The starting design is a helical minibinder of 75 residues, set against 23742_t:CDS:1, a protein from Glomeromycetes (the sequence used may be just one domain).

Target: MTRYSEDLHHFEHKLKNTFDDFLKKIGLYNSDDENREGNCNEKRIIYFSPRLDFHENDKEYVILTELPGIEKEEIRVELKDDDRVLNISGEIKQDEKLEKGKAHLLERRYGRFHRSIVLSENVNPDGITANFHDGVLKLIILKQEPTKTKKVSIL

Starting design: PSEELFRRIAKARNLDPNSDDEDIRLMAEILRRNVRRMERKLSPASLRELEENIDEYAPHFADLVIEQFAAAKRQ

Folding the sequences together gives this model.
Amino acid sequence: MTRYSEDLHHFEHKLKNTFDDFLKKIGLYNSDDENREGNCNEKRIIYFSPRLDFHENDKEYVILTELPGIEKEEIRVELKDDDRVLNISGEIKQDEKLEKGKAHLLERRYGRFHRSIVLSENVNPDGITANFHDGVLKLIILKQEPTKTKKVSIL
Amino acid sequence: PSEELFRRIAKARNLDPNSDDEDIRLMAEILRRNVRRMERKLSPASLRELEENIDEYAPHFADLVIEQFAAAKRQ
Repeated sequence: MTRYSEDLHHFEHKLKNTFDDFLKKIGLYNSDDENREGNCNEKRIIYFSPRLDFHENDKEYVILTELPGIEKEEIRVELKDDDRVLNISGEIKQDEKLEKGKAHLLERRYGRFHRSIVLSENVNPDGITANFHDGVLKLIILKQEPTKTKKVSIL
Repeated sequence: PSEELFRRIAKARNLDPNSDDEDIRLMAEILRRNVRRMERKLSPASLRELEENIDEYAPHFADLVIEQFAAAKRQ
């Protein structure tokens, strides 16, 4: 199956590039050729991974994400259509007062975040609810029941 | 042989190479190959820093696999 092999090769090739790009952004893969001239002015993107619980039972997935200090309007939650991928993204900015002075201890997480979660094919895309309270994002994602679904929508 | 980085990254998003799901197995295998490539390409200093901070980065590497796999399936 040549088409499948070409798709796999393309997937792997794109992944190599994205791994390299991320390594460059976090400073672990020095891009000192052409990037040296522009690198002095290019932004360094600070990323962090928020703490997250991903739980599943017979009827639903439950996702809890700690995002203290962000407004709910700045959190993006997206379900990509056919891909079963839930994306949670946004940015938590460091307090401006910490830009000056001497830091003795810096343990809080800040920067851009992006979490991707693979869901099963049995997800009900209309059954996603989101609540943000006390710095915790709670997503409830209902599973779809395909084994018994002969229900044609009776609303 | 170094499987530790792969295991930490795969665990971050449940990319189990022994999963019953063929798509998850494929993602895990491609992740494994990319982690091995990364280990060979990074300087020893960069690799050490990655290993020492892998909990910080593992979810993002795993998310990149998932996003690229999803993009590939759309084609």

The binder's second and third helices lie against a hydrophobic, helical stretch of the target that includes Phe11, Leu15, Phe19, Phe22 and Leu23. The third helix also reaches the target's loops at Leu28 and Ser49 and its strand around Ser116. All structures here are models, and every effect on binding is calculated, not measured.

The first trial is Glu67Val, which removes a third-helix hydrogen bond to target His114. Predicted affinity is about unchanged, so the starting sequence remains the working design. The valine only grazes target Val85, Ser116 and Val118, and the binder shifts, trading contacts elsewhere. That hydrogen bond seems dispensable.

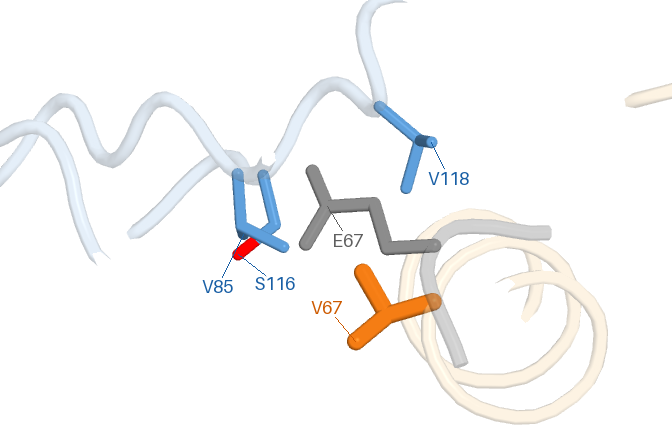
Glu67Val beside target Val85, Ser116 and Val118, with the old side chain gray, the new one orange and the target blue, as in all close-ups. Each close-up shows one of several predicted models, with close polar atoms joined by dashes; only those that persist from model to model count as bonds in the text.

Next is Glu49Pro/Gln68Phe. The glutamate rests on target Leu28, and the glutamine on target Phe11, Leu15 and Thr18. The pair is expected to hurt and is dropped. No reliable pose emerges. Proline could disrupt the third helix, or phenylalanine could crowd its site.

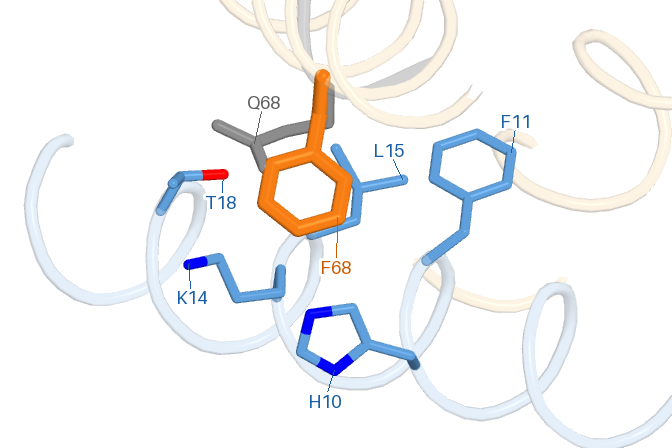
Gln68Phe with target His10, Phe11, Lys14, Leu15 and Thr18.

Asp21Trp/Ile30Asn/Ser46Tyr/Tyr57Trp alters a salt bridge to target Arg84, contacts with target Leu8, Phe11 and Glu12, a hydrogen bond to target Leu28's backbone, and packing against target Phe22 and Ile26, respectively. Predicted affinity falls steeply, and the set is discarded. The binder cannot be placed with confidence; added bulk and a polar group in a greasy patch are both suspects.

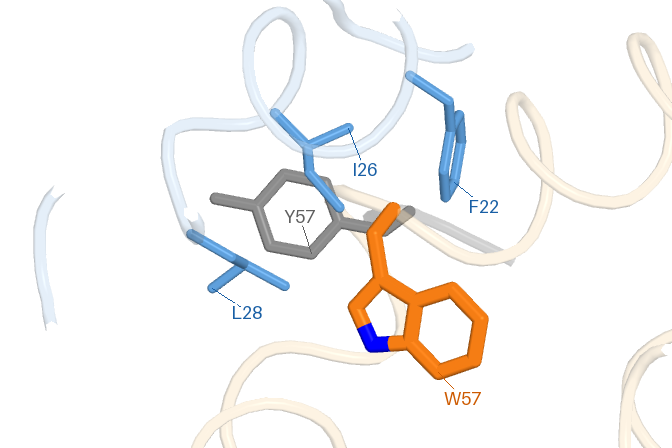
Tyr57Trp with target Phe22, Ile26 and Leu28.

In Ile30Val/Leu64Met, the isoleucine touches target Leu8, Phe11 and Glu12, while the leucine sits against target Thr18, Phe19 and Phe22. The modelled interface improves, and this becomes the working design. Both new residues keep the same partners. Binder Gln68 gains a hydrogen bond to target Thr18, while the salt bridges to target Arg84 disappear. A smaller valine or a more flexible methionine may let the helices settle better, but the two cannot be separated.

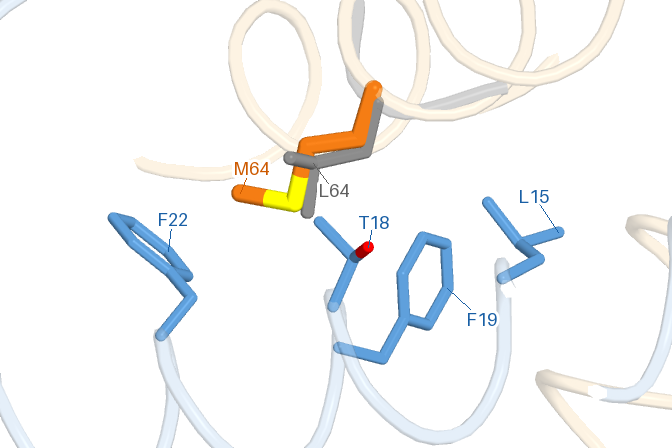
Leu64Met with target Leu15, Thr18, Phe19 and Phe22.

Met64Tyr/Ile66Pro/Phe69Glu/Arg74Ser replaces that methionine, along with residues touching target Val118, Phe11 and Asp82, in that order. It comes out far behind in the prediction and is not kept. There is no trustworthy pose, though a proline within the helix and a charge beside target Phe11 are plausible liabilities.

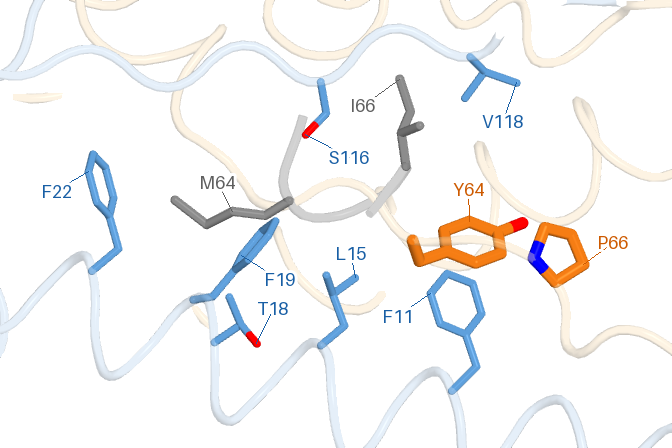
Met64Tyr and Ile66Pro with target Phe11, Leu15, Thr18, Phe19, Phe22, Ser116 and Val118.

Then comes Arg37Gln/Glu49Asp/Glu56Trp/Lys73Gln. Binder Arg37 lies along target Lys16, Glu49 touches target Leu28 and pairs with target Arg44, Glu56 pairs with target Arg109, and Lys73 has no regular partner. The modelled interface deteriorates, so the working design stays. The pose shifts, Gln37 makes only glancing contacts, Asp49 keeps target Leu28 without the salt bridge, and Trp56 just brushes target Phe22. Lost charge pairing may explain the decline.

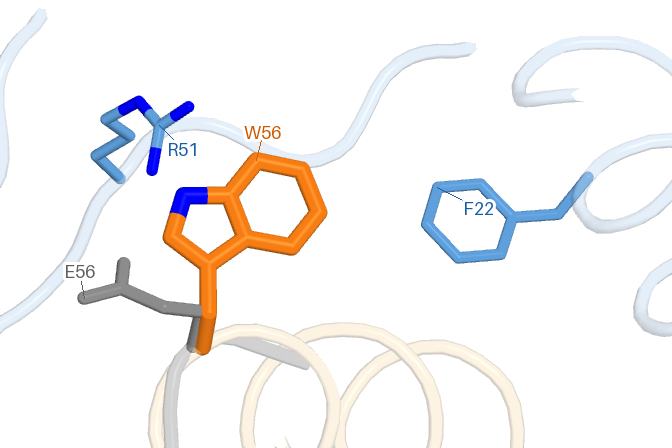
Glu56Trp with target Phe22 and Arg51.

Leu26Lys/Leu50Ile/Tyr57Ile/Phe61Trp changes hydrophobic contacts throughout. The leucines touch target Leu8 and Leu28, the tyrosine covers target Phe22 and Ile26, and the phenylalanine meets target Phe19, Phe22 and Leu23. Predicted affinity falls sharply, and none of it is retained. Without a dependable pose, I can only suggest that these surfaces resist so much reshaping.

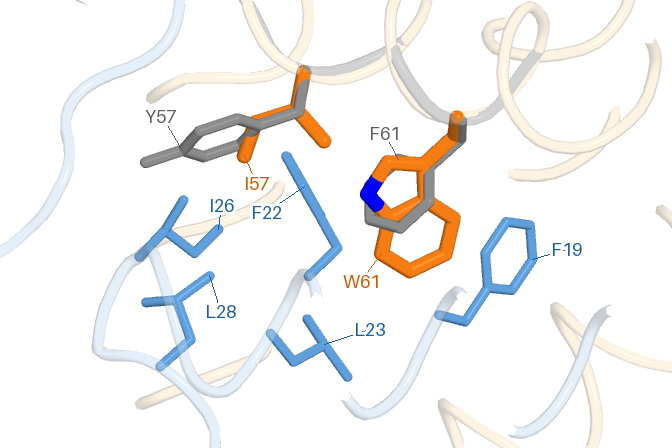
Phe61Trp and Tyr57Ile with target Phe19, Phe22, Leu23, Ile26 and Leu28.

Asn34Asp/Leu42Val/Leu50Tyr/Ile66Leu edits an asparagine lying against target Leu15 and Phe19, plus side chains on target Tyr29, Leu28 and Val118, respectively. The combination is expected to hurt badly and is set aside. Its placement is uncertain. Burying aspartate against hydrophobic residues could be costly, although any of the edits might contribute.

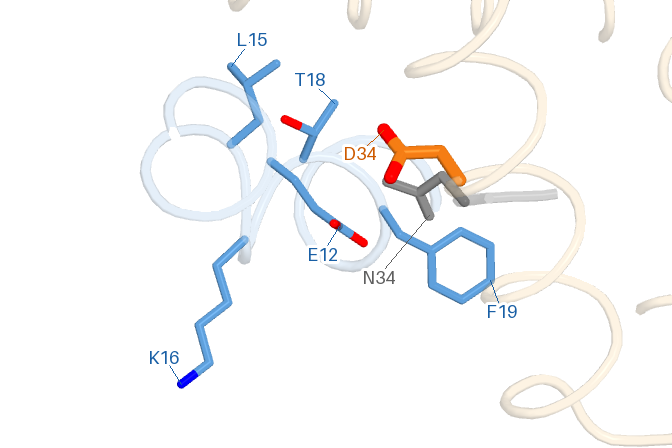
Asn34Asp with target Glu12, Leu15, Lys16, Thr18 and Phe19.

Tyr57Asp/Phe61Tyr concerns the aromatic pair that shares target Phe22 and also reaches target Phe19, Leu23 and Ile26. In the prediction it comes out well behind, by a large margin, and is rejected. No convincing complex forms. Both edits add polarity, which probably suits this oily surface poorly.

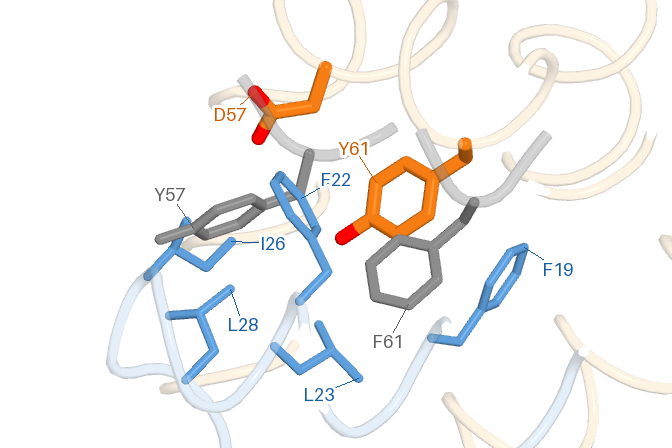
Phe61Tyr and Tyr57Asp with target Phe19, Phe22, Leu23, Ile26 and Leu28.

Ala70His enlarges a residue that only skims target Val85. The modelled interface is about as good as before, and alanine stays. Histidine finds no consistent partner, which suggests it has little to offer here.

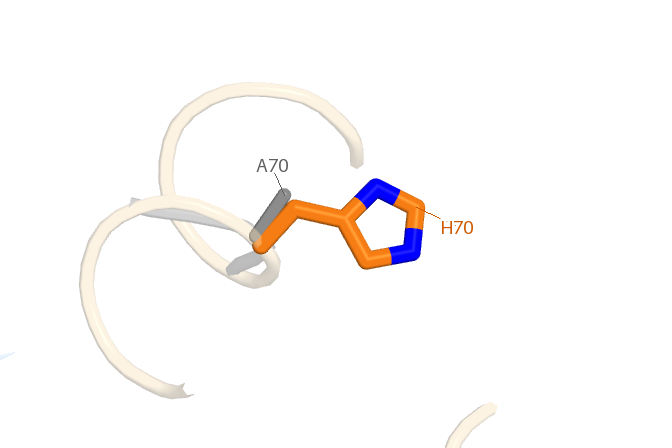
Ala70His, with no target residue close enough to draw.

Met64Tyr now appears alone, replacing the methionine against target Thr18, Phe19 and Phe22. Predicted affinity falls, so methionine is kept. Tyrosine actually adds contact with target Leu15 and hydrogen bonds to target Thr18. However, binder Leu31 loses target Phe19, Lys41 loses target Tyr29, and Ser46 loses its hydrogen bond to target Leu28. The rigid ring may gain locally while disturbing the wider fit.

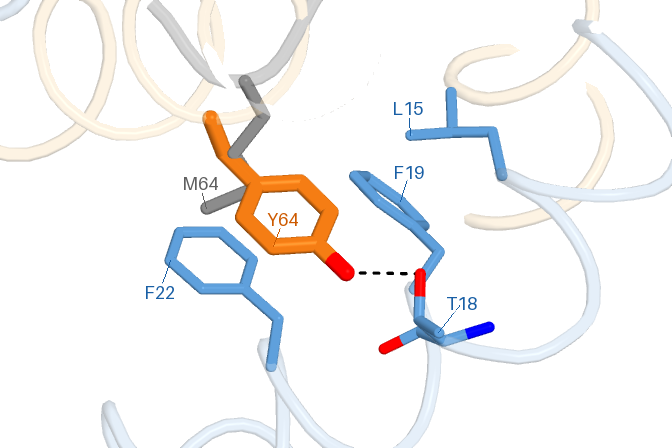
Met64Tyr with target Leu15, Thr18, Phe19 and Phe22.

In Val30Ile/Leu42Ile/Glu56Tyr/Phe69Glu, the valine touches target Leu8, Phe11 and Glu12, the leucine touches target Tyr29, the glutamate pairs with target Arg109, and the phenylalanine meets target Phe11. The modelled interface deteriorates severely, and the edits are dropped. No pose is credible. Isoleucine was already accommodated at position 30, so suspicion falls more on the others, including Phe69Glu, which also featured in an earlier large predicted loss.

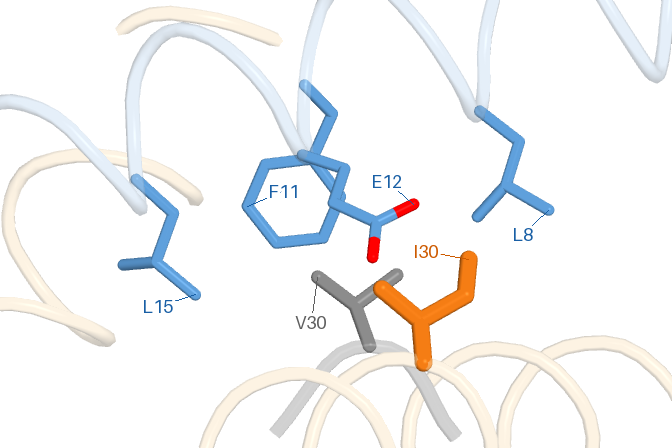
Val30Ile with target Leu8, Phe11, Glu12 and Leu15.

Met27Arg swaps a second-helix residue touching target Phe11. It is expected to make little difference and is not adopted. Arginine keeps the contact, perhaps because its long hydrocarbon stem can stand in for methionine.

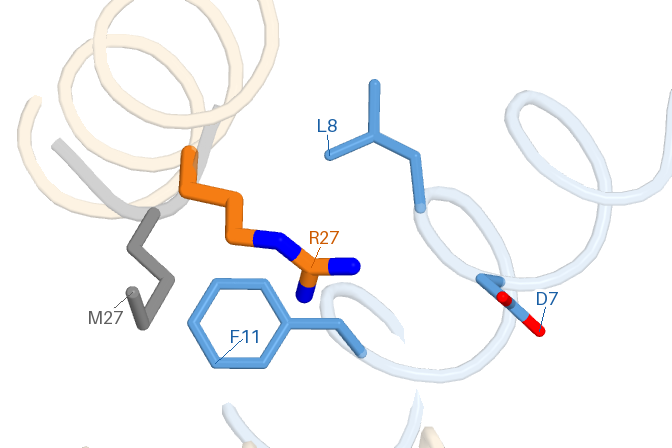
Met27Arg with target Asp7, Leu8 and Phe11.

Leu50Asn puts an amide where the binder's leucine meets target Leu28. Predicted affinity falls a long way, and leucine stays. This single edit leaves the model without a reliable pose. Leucine probably provides hydrophobic packing that asparagine cannot, whether against the target or within the binder's own fold.

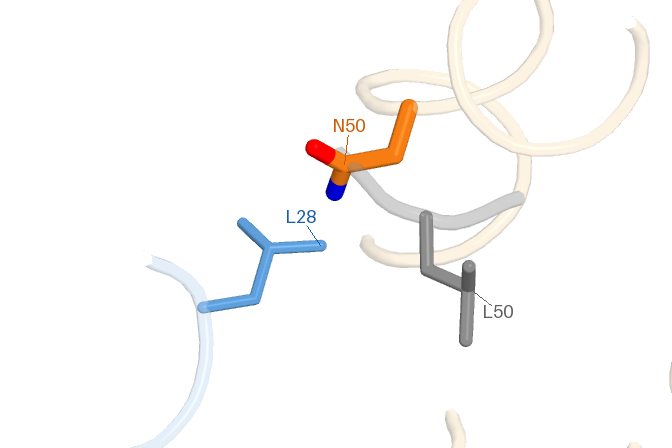
Leu50Asn with target Leu28.

Next is Leu26Met/Val30Ala/His60Ile/Ala71Arg. The leucine touches target Leu8, and the valine target Leu8, Phe11 and Glu12. The histidine lies against target Phe22, Tyr47 and Phe48, hydrogen bonding to the last one's backbone, while the alanine has no steady partner. The set comes out ahead in the prediction and becomes the working design.

Met26 now also reaches target Tyr4, while Ala30 retains only target Phe11. Ile60 gives up the hydrogen bond but keeps the aromatic neighbors and adds target Ser49. Arg71 pairs with target Asp81 and touches target Val118. Elsewhere, binder Glu56 loses its salt bridge to target Arg109. Better hydrophobic fit or the new charge pair could account for the gain, but no edit is isolated.

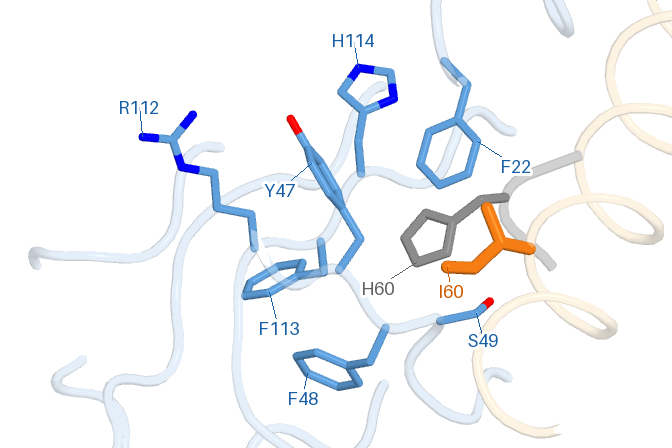
His60Ile with target Phe22, Tyr47, Phe48, Ser49, Arg112, Phe113 and His114.

Gln75Asn shortens the binder's last residue, which has no lasting target contact. Predicted affinity holds roughly level, and glutamine remains. Asparagine finds no partner either. Binder Arg71 loses its salt bridge to target Asp81, hinting that this pair contributes little.

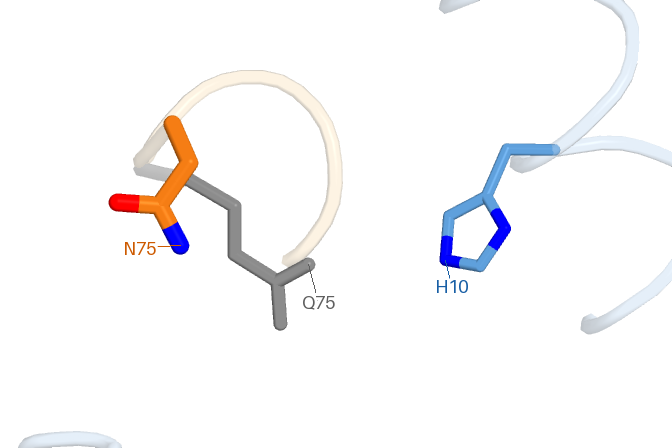
Gln75Asn with target His10.

Glu56Asp shortens an acid that by now only brushes target Arg44, Tyr47 and Arg109. The modelled interface improves greatly, and the edit enters the working design. Aspartate restores the salt bridge to target Arg109 and lies against target Phe48, and the residue makes a backbone hydrogen bond with target Ser49. Nearby, binder Pro59 gains target Ser49 and Arg115, and Asp63 bonds to target Ser116's backbone, although Ile60 loses some contacts. The shorter side chain seems to let the helix sit snugly against the loop while keeping the charges paired.

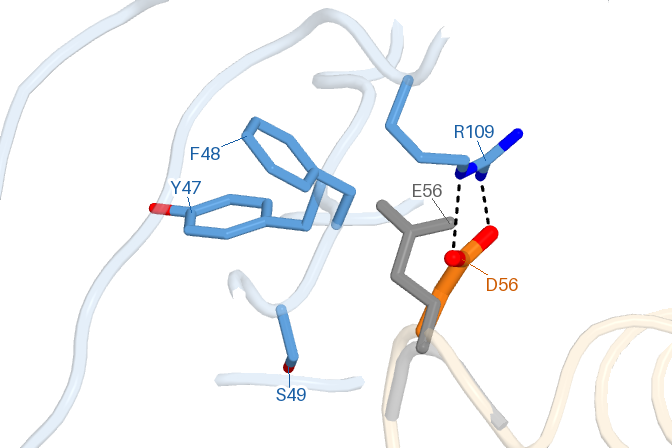
Glu56Asp with target Tyr47, Phe48, Ser49 and Arg109.

In Pro1Gly/Phe61Met/Gln68Glu/Ala72Phe, the proline has no regular partner, the phenylalanine meets target Phe19, Phe22 and Leu23, the glutamine touches target Phe11 and Leu15, and the alanine touches target Phe11. Together the edits are expected to hurt, and they are left out. Gly1 stays clear of the target, and Met61 loses target Leu23. Glu68 trades target Leu15 for Lys14 and a hydrogen bond to Thr18, while Phe72 adds target Asp7 and His10. Extra contacts at the rim may not repay thinner packing in the center.

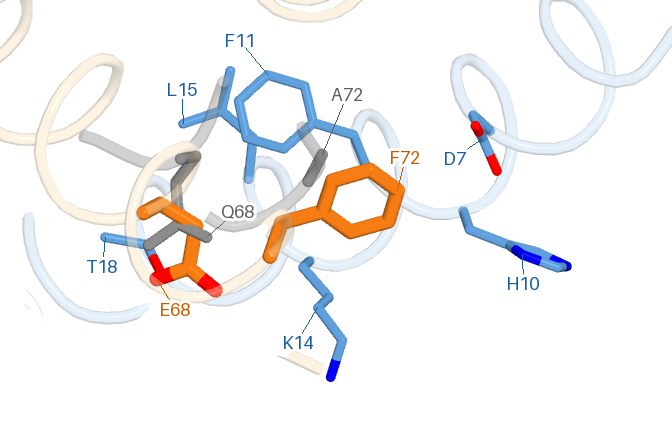
Gln68Glu and Ala72Phe with target Asp7, His10, Phe11, Lys14, Leu15 and Thr18.

The best design overall is therefore the one completed by Glu56Asp. It carries Leu26Met/Ile30Ala/Glu56Asp/His60Ile/Leu64Met/Ala71Arg relative to the start, and comes out far ahead of it in the prediction, with a confidently modelled interface.

Final design: PSEELFRRIAKARNLDPNSDDEDIRMMAEALRRNVRRMERKLSPASLRELEENIDDYAPIFADMVIEQFARAKRQ

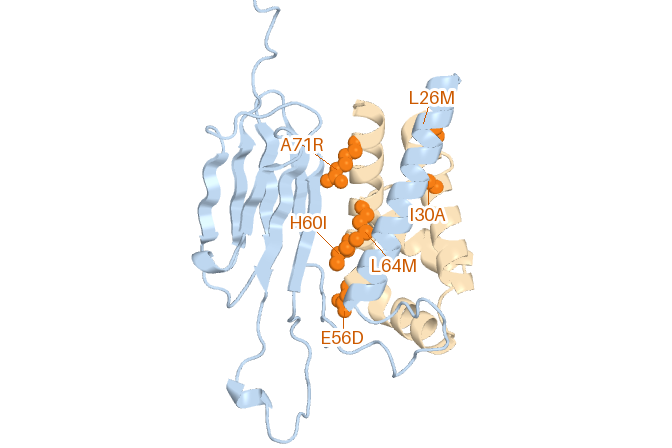
The final complex, with the target pale blue, the binder pale orange and side chains that differ from the start as orange spheres.

The predictions favor a binder that covers the target's hydrophobic stretch from Phe11 to Leu28 with well-fitting, largely nonpolar side chains. On the binder, that means Leu50 against target Leu28, Tyr57 and Phe61 around target Phe22, flexible Met64 over target Phe19 and Phe22, and Phe69 against target Phe11. The case for binder positions 50 and 64 includes single edits, whereas the aromatics were only changed in combinations. A small residue at 30, Met26, Ile60 and Arg71 are favored as a group. The clearest polar preference is a short acid at binder position 56, beside target Ser49 and Arg109. Binder positions 27, 67, 70 and 75 tolerate the substitutions tried.

The predictions argue against asparagine at binder position 50 and tyrosine at 64. More tentatively, they disfavor prolines within the third helix, new charges against the hydrophobic patch, and large aromatics at 56.